User: A lysine sits on a strand of the target, beside a helix, at the site where a nanobody is modelled to bind. The target is a GHKL domain-containing protein from Flavonifractor plautii, possibly just one domain of it.

Target sequence: MFAFQFAKIIVPYQYPNELIDGGEFLNQLLYEECTELESEGFLVKQIPMFNSGYFCRLHIGDIRRSFDNIFSNLRKYADPKIPIVITEKEQQNQICVMIENYKSKQPLKTASHKIGLMTIQTLVEQNGGSVNIEHDITKFSIEILLPVMQVPDCNSDI

Starting nanobody sequence: QVQLVESGGGSVQAGGSLRLSCAASGKTSSLLLMGWFRQAPGKEREGVAALNIRGGITYYADSVKGRFTVSLDNAKNTVYLQMNSLKPEDTALYYCAAAEYTSYNPFRPEIYDYWGQGTQVTVSA

Here is the predicted structure of the unmutated complex.
Amino acid sequence: MFAFQFAKIIVPYQYPNELIDGGEFLNQLLYEECTELESEGFLVKQIPMFNSGYFCRLHIGDIRRSFDNIFSNLRKYADPKIPIVITEKEQQNQICVMIENYKSKQPLKTASHKIGLMTIQTLVEQNGGSVNIEHDITKFSIEILLPVMQVPDCNSDI
Amino acid sequence: QVQLVESGGGSVQAGGSLRLSCAASGKTSSLLLMGWFRQAPGKEREGVAALNIRGGITYYADSVKGRFTVSLDNAKNTVYLQMNSLKPEDTALYYCAAAEYTSYNPFRPEIYDYWGQGTQVTVSA
């Protein structure tokens, strides 16, 4: 019931492979994914992108599918009692999204997990980005890097 | 580190009002979320209201919606809880909490990094 009342940001449905404000897009995408995840009992902590004007040329469907896969994995493998930490920032002409979780006490190890990570990597790389994965026996971390388009100074009104 | 100090608690009759304050000091520039929790004797601590510092978005538990208002004074790093139309069931120890992260479900105590010692609110019938 309360989820409808907190959806203030509307990301317009966009054409594939278009120039968009990447921080605003990712903030809205993560809002949608995280509110659903929390309704299922998971905990999320976040540092969102605060500034605007970081424009990216992205195929929206690819990026949404990538994050759907990331969040599907969180549902399957994350310990729901320990907060999932999501950090968004811009640095060195890239938007960086880091998602960290602790693994469940009874983790599922499947070939489908490896295939899902390959799919995420493929979709992100098709958009000029990259994926860094780090994990050990207790933690999993995935970092998505998306390139920011360079814009002339005279276009500084964002 | 951040220190939180609550004030403004006290005793009132049902239907009355109180305004709680939570002053934050220390390295407050990293804070993104502040919230109010309460705990009655023998009950679990529950979320009451919260405020996203950057965006000004507020959150309220159903039991207080329409009666309580959370607000922020940026210049003083102070969060307020205006409590109107108080009921005996609002009697509790009220805690201020703060976090260096945001959350879409800010009533989970586990997301908060800093806690005050609490201020008592007592509402008589």
């Amino acid at each position: 019931m309360f989820a409808f009342q907190f959806a203030k940001i509307i990301v317009p449905y966009q054409y594939p492979n278009e120039l968009i404000d990447g921080g605003e897009f990712l903030n809205q995408l993560l809002y949608e994914e995280c509110t659903e995840l929390e309704s299922e009992g998971f905990l999320v902590k976040q540092i969102p992108m605060f500034n605007s004007g970081y424009f990216c040329r992205l195929h929206i469907g690819d990026i949404r599918r990538s994050f759907d896969n990331i969040f599907s994995n969180l549902r399957k493998y994350a310990d729901p009692k320990i907060p999932i930490v999501i950090t968004e920032k811009e640095q060195q002409n890239q938007i960086c999204v880091m998602i960290e979780n602790y693994k469940s006490k009874q983790p599922l190890k499947t070939a489908s997990h490896k295939i899902g990570l390959m799919t995420i990597q493929t979709l992100v790389e098709q958009n000029g980005g990259s994926v860094n994965i780090e994990h050990d026996i207790t933690k999993f971390s995935i970092e998505i890097l998306l390139p920011v388009m360079q814009v002339p100074d005279c276009n500084s009104d964002i | 580190q951040v220190q939180l100090v609550e004030s403004g608690g006290g005793s009132v009759q049902a239907g009355g009002s109180l305004r709680l304050s939570c002053a934050a000091s220390g390295k407050t520039s990293s804070l993104l979320l502040m919230g109010w929790f309460r705990q009655a004797p023998g009950k679990e601590r529950e979320g009451v209201a919260a405020l996203n510092i950057r965006g000004g978005i507020t959150y309220y538990a159903d039991s207080v919606k329409g009666r309580f208002t959370v607000s922020l004074d940026n210049a003083k790093n102070t969060v307020y809880l205006q409590m109107n139309s108080l009921k005996p069931e609002d009697t509790a120890l009220y805690y201020c909490a703060a976090a260096e992260y945001t959350s879409y479900n800010p009533f989970r105590p586990e997301i908060y990094d800093y806690w005050g010692q609490g201020t008592q609110v007592t509402v008589s019938a």

How do they meet?

Model: Mostly through the binder's CDR3, which lies along the target strand around that lysine, K45, and reaches the helix bearing Y31, C34, T35 and E38. CDR1 and CDR2 touch the target's F50. Numbering is sequential along each chain, not an antibody scheme. All structures and changes in binding here are computed, not measured.

User: The binder's Y104, in CDR3, rests against the target's Y31, C34, T35 and Q46, and hydrogen-bonds to Q46. Is Y104P a help, a hindrance, or neither?

Model: A large predicted help, so it is carried forward. Proline gives up Y31 and Q46 and sits against C34, T35, E38 and V44. The binder's R108 gains a salt bridge to E38, and N105 trades its backbone hydrogen bond to E38 for a side-chain one. Proline may hold the loop in a shape that suits these neighbours.

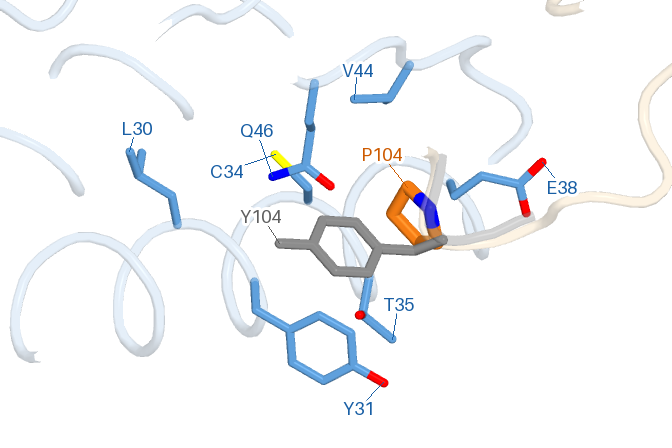
Y104P near the target's Y31, C34, T35, E38, V44 and Q46, with the old side chain gray, the new one orange and target residues blue. Only one of the repeated predictions is pictured each time, with dashes for its possible hydrogen bonds; only those that persist from model to model count as bonds in the text.

User: The binder's R54 touches F50, S103 hydrogen-bonds to the V44 backbone, and R108 contacts E38 and L43. Is R54D, S103E and R108F together a downgrade?

Model: Yes, a steep predicted downgrade, with no reliable placement on the target. Losing a salt bridge while adding an acid near the target's E38 could be responsible, but the replacements cannot be separated.

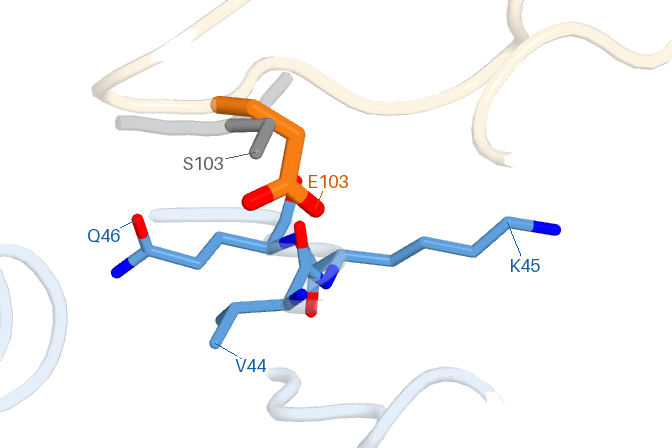
S103E laid onto the earlier design's pose, with the target's V44, K45 and Q46.

User: A99, in CDR3, has no steady contact with the target. Which binds more tightly, the A99D design or the best design so far?

Model: The A99D design, by prediction, and it takes the lead. Aspartate forms a salt bridge with the target's K45, and the backbone of the binder's I111 gains a hydrogen bond to the same lysine. Pairing those charges probably helps secure the loop.

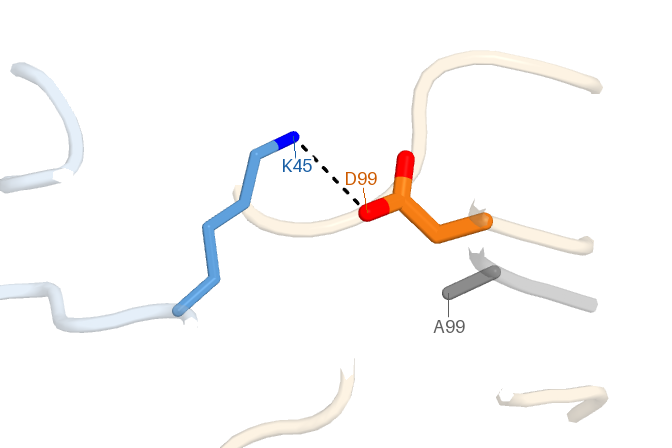
A99D beside the target's K45.

User: D99 now pairs with K45, the binder's Y101 covers K45, Q46, I47, V85 and T87, and S103 bonds to the V44 backbone. Which way does affinity move with D99E, Y101I and S103G?

Model: Sharply downward in the prediction, which finds no convincing pose. An aromatic ring and the serine hydroxyl disappear as the acid lengthens, and any of these could contribute.

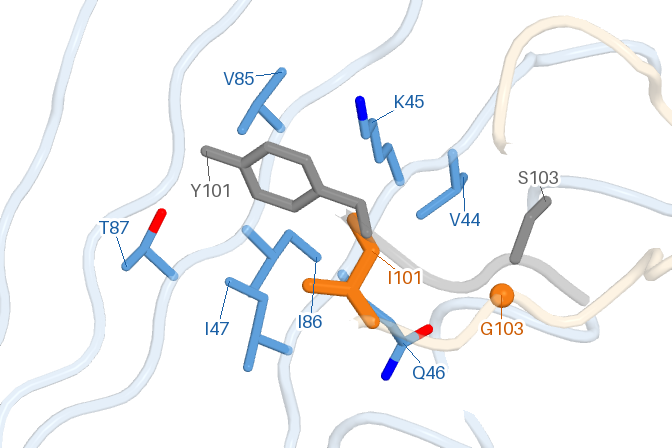
Y101I and S103G along the target's V44 to I47 and V85 to T87.

User: What is the verdict on D99A, P104Y and R108A? D99 pairs with K45, P104 meets the helix and V44, and R108 pairs with E38 and touches L43.

Model: A major predicted hindrance. Tyrosine recovers its original contacts and A108 still touches L43, but the salt bridges from both 99 and 108 vanish. Those losses are plausible causes, though this design isolates neither.

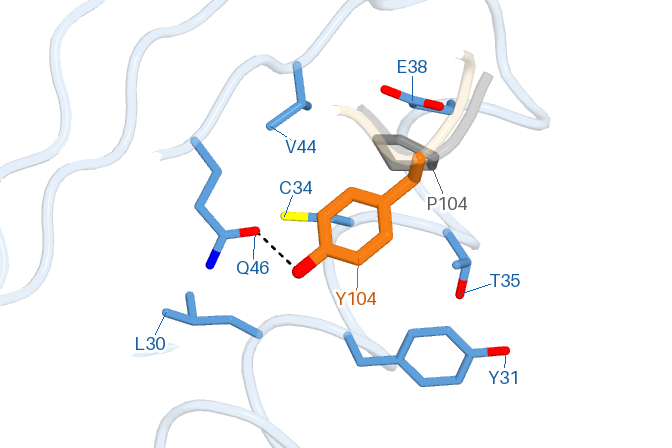
P104Y among the target's Y31, C34, T35, E38, V44 and Q46.

User: The binder's T102 lies against Q46, their backbones hydrogen-bonded, while D99 holds K45 and P104 meets the helix. Should D99E, T102S and P104D count as a downgrade?

Model: Yes, a large one by prediction, and the binder's position becomes uncertain. Aspartate at 104 would face the target's E38, so repulsion is one possible explanation among the combined changes.

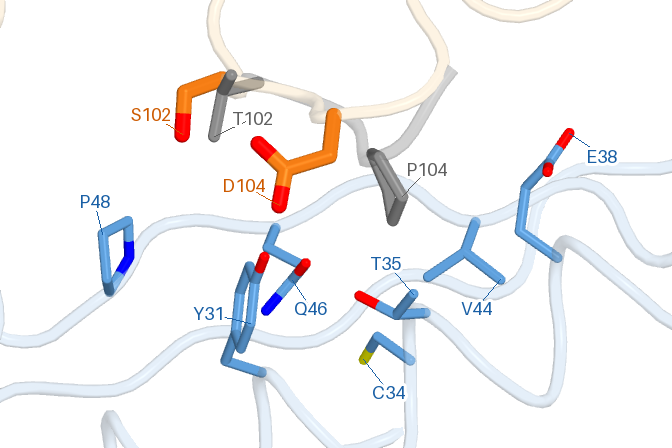
P104D and T102S laid onto the earlier design's pose, near the target's Y31, C34, T35, E38, V44, Q46 and P48.

User: R54 touches F50, Y101 spans the target's strands, and I111 contacts L43 and K45. Which binds more tightly, a design with R54F, Y101E and I111A or the best design so far?

Model: The best design so far, by a wide predicted margin, and the new one yields no trustworthy pose. Glutamate seems ill suited to the nonpolar I47 and V85, and alanine offers less packing surface, but blame cannot be assigned.

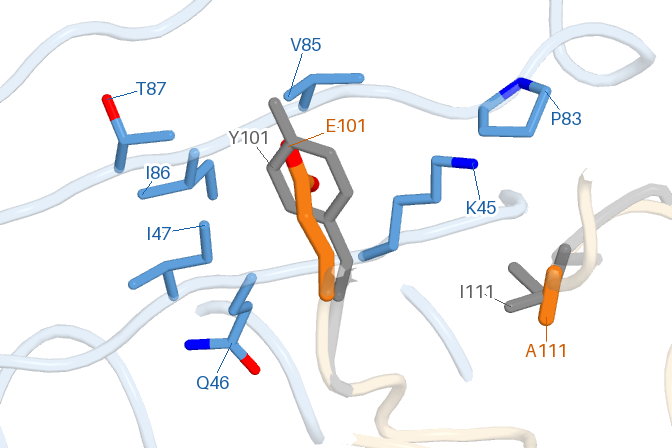
Y101E and I111A laid onto the earlier design's pose, near the target's K45, Q46, I47, P83 and V85 to T87.

User: I57, in CDR2, has no steady target contact, P104 meets the helix and V44, and R108 contacts E38 and L43. Where does affinity go with I57T, P104Y and R108P?

Model: Upward, as predicted, and all three are carried forward. T57 makes no steady contact either, Y104 rests on Y31, C34, T35 and Q46, and P108 keeps L43 without the salt bridge. S103 gains a hydrogen bond to E38 as N105 loses one, and D99 and S103 settle against K45. Perhaps proline at 108 now supplies the stiffness that proline at 104 did, though no replacement can take sole credit.

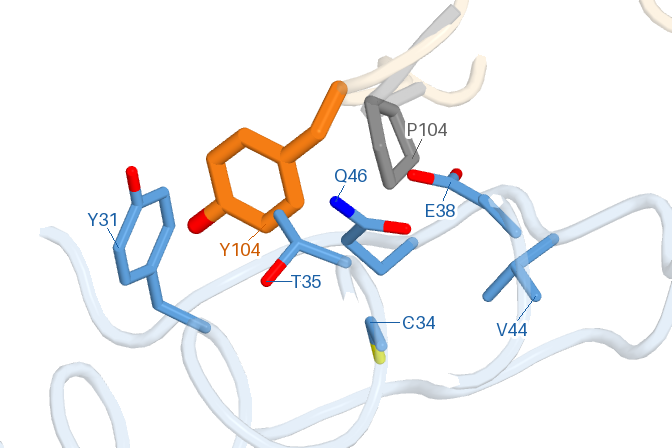
P104Y beside the target's Y31, C34, T35, E38, V44 and Q46.

User: P108 touches the target's L43. Does P108L help, hinder, or neither?

Model: It is predicted to hinder, so proline stays. Leucine still reaches L43, but S103 loses its contacts with E38 and K45, and T102 exchanges packing on Q46 for another hydrogen bond to its backbone. This suggests that proline helps by shaping the loop.

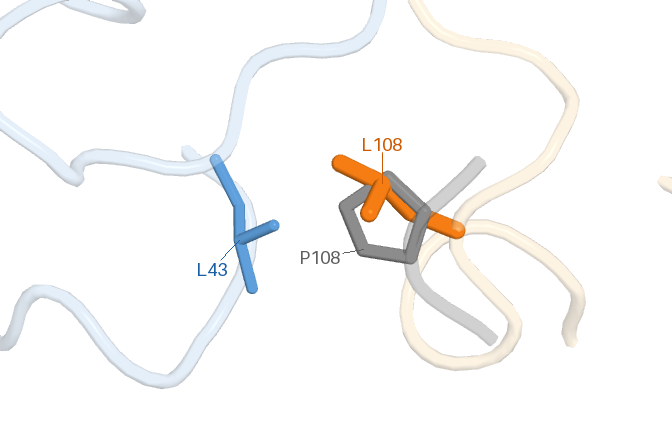
P108L beside the target's L43.

User: The binder's D113, in CDR3, also forms a salt bridge with K45. Is D113E a downgrade?

Model: No, essentially a lateral move in predicted binding, and D113 stays. Glutamate makes no steady contact, so this bridge appears dispensable, perhaps because D99 still pairs with the lysine.

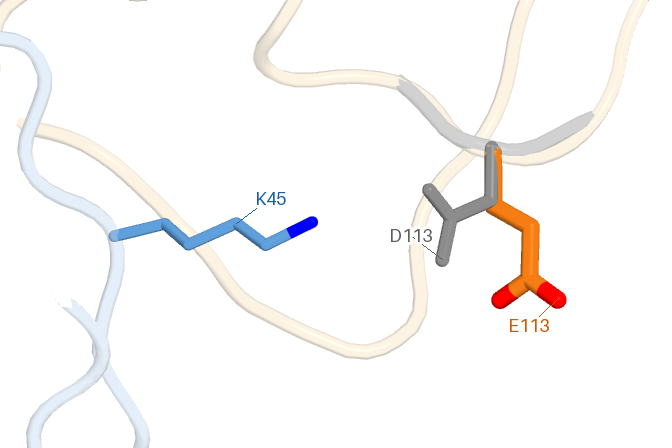
D113E near the target's K45.

User: D99 both leans on K45 and pairs with its charge. How does D99A alone compare with the best design so far?

Model: It is predicted to bind far less tightly. Alanine has no steady contact, S103 comes off K45, and I111 loses its backbone hydrogen bond there. New contacts from T102 to P48 and E110 to P83 do not compensate. D99 seems to organize its neighbours around the lysine.

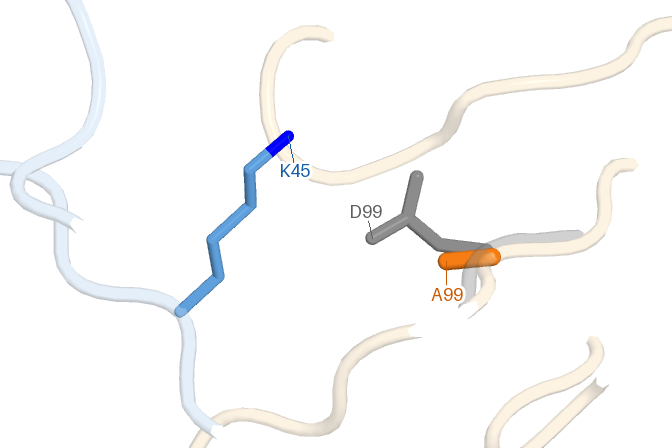
D99A near the target's K45.

User: L32, in CDR1, touches I47 and F50, D99 holds K45, and S103 contacts E38, V44 and K45. Which way does affinity move with L32R, D99E and S103T?

Model: Far downward, by prediction. E99 keeps the salt bridge and T103 keeps its hydrogen bonds, but R32 misses F50, and neither T103 nor I111 packs against K45. Preserving polar bonds seems insufficient when the fit loosens, whichever replacement is responsible.

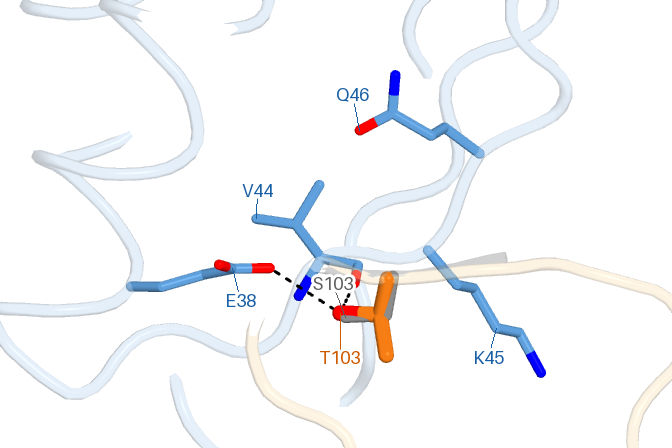
S103T with the target's E38, V44, K45 and Q46.

User: Y101 covers K45, Q46, I47, V85 and T87. What is the verdict on Y101L?

Model: A large predicted hindrance. Leucine keeps those contacts except T87. That seems a small loss for such a drop, so the broad, flat ring probably fits in a way leucine cannot.

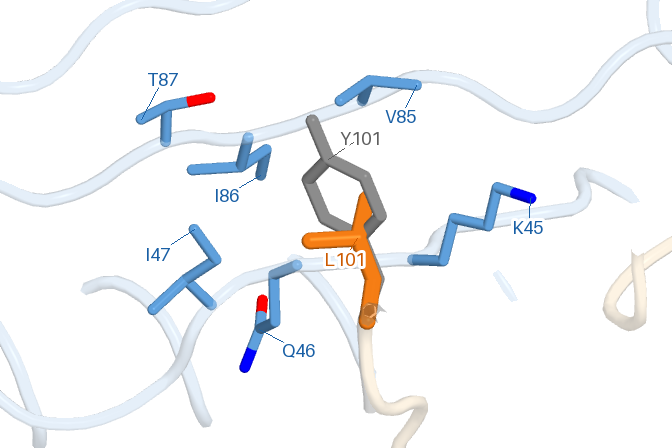
Y101L against the target's K45 to I47 and V85 to T87.

User: E110, in CDR3, touches the target's L43. Is E110R a downgrade?

Model: No, predicted binding is about level, and E110 stays. Arginine keeps L43, reaches K81 and hydrogen-bonds to its backbone. Tolerance of either charge suggests a permissive position, where extra contacts need not bring a gain.

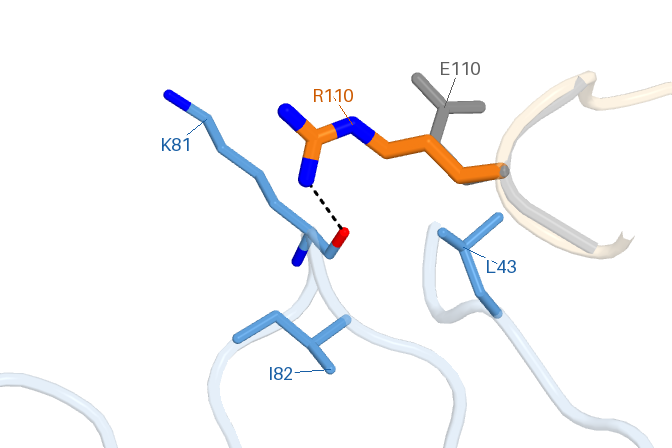
E110R near the target's L43, K81 and I82.

User: With Y101 still lying across K45, Q46, I47, V85 and T87, which binds more tightly, the Y101I design or the best design so far?

Model: The best design so far, by a large predicted margin. With isoleucine, no dependable pose emerges. Together with the leucine result, this suggests that hydrophobicity alone cannot replace tyrosine's shape and reach.

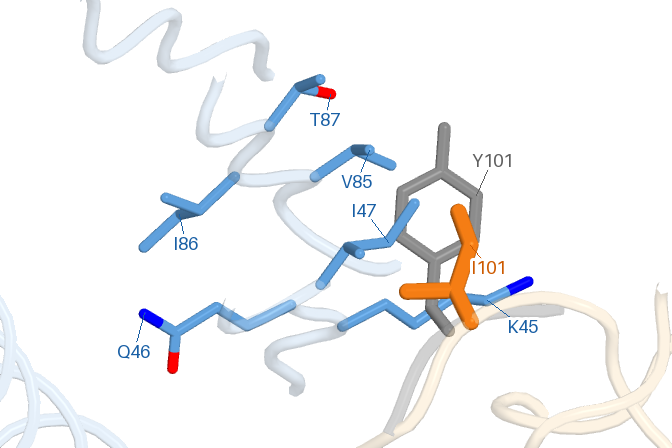
Y101I with the target's K45 to I47 and V85 to T87.

User: Which design is best overall?

Model: The one carrying I57T, A99D and R108P, with the original Y104 restored. It is predicted to bind far better than the start, with a confidently modelled interface.

Final sequence: QVQLVESGGGSVQAGGSLRLSCAASGKTSSLLLMGWFRQAPGKEREGVAALNIRGGTTYYADSVKGRFTVSLDNAKNTVYLQMNSLKPEDTALYYCAADEYTSYNPFPPEIYDYWGQGTQVTVSA

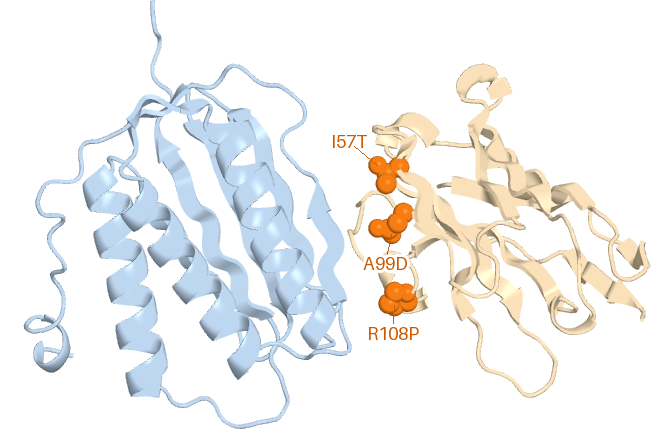
The final complex, with the target pale blue, the binder pale orange and side chains that differ from the start as orange spheres.

User: What does this target want from a binder?

Model: The predictions favor a CDR3 gathered around the target's K45, with aspartate at binder position 99 to pair with it and tyrosine at 101 to span the strands from K45 to T87. Single replacements support both most clearly. Proline at 108, against L43, does better than leucine, while 104 can meet the helix with proline or tyrosine, depending on its neighbours.

The best design also keeps T102 backbone-bonded to Q46, the small polar S103 bonded to E38 and V44, I111 against K45, and L32 and R54 on F50, though none is tested alone. Positions 110 and 113 appear more forgiving.

The predictions argue against removing the acid at 99 or putting leucine or isoleucine at 101. Glutamate at 99 and new acids at 101, 103 or 104 also look risky, but appear only in combinations, so their individual costs remain uncertain.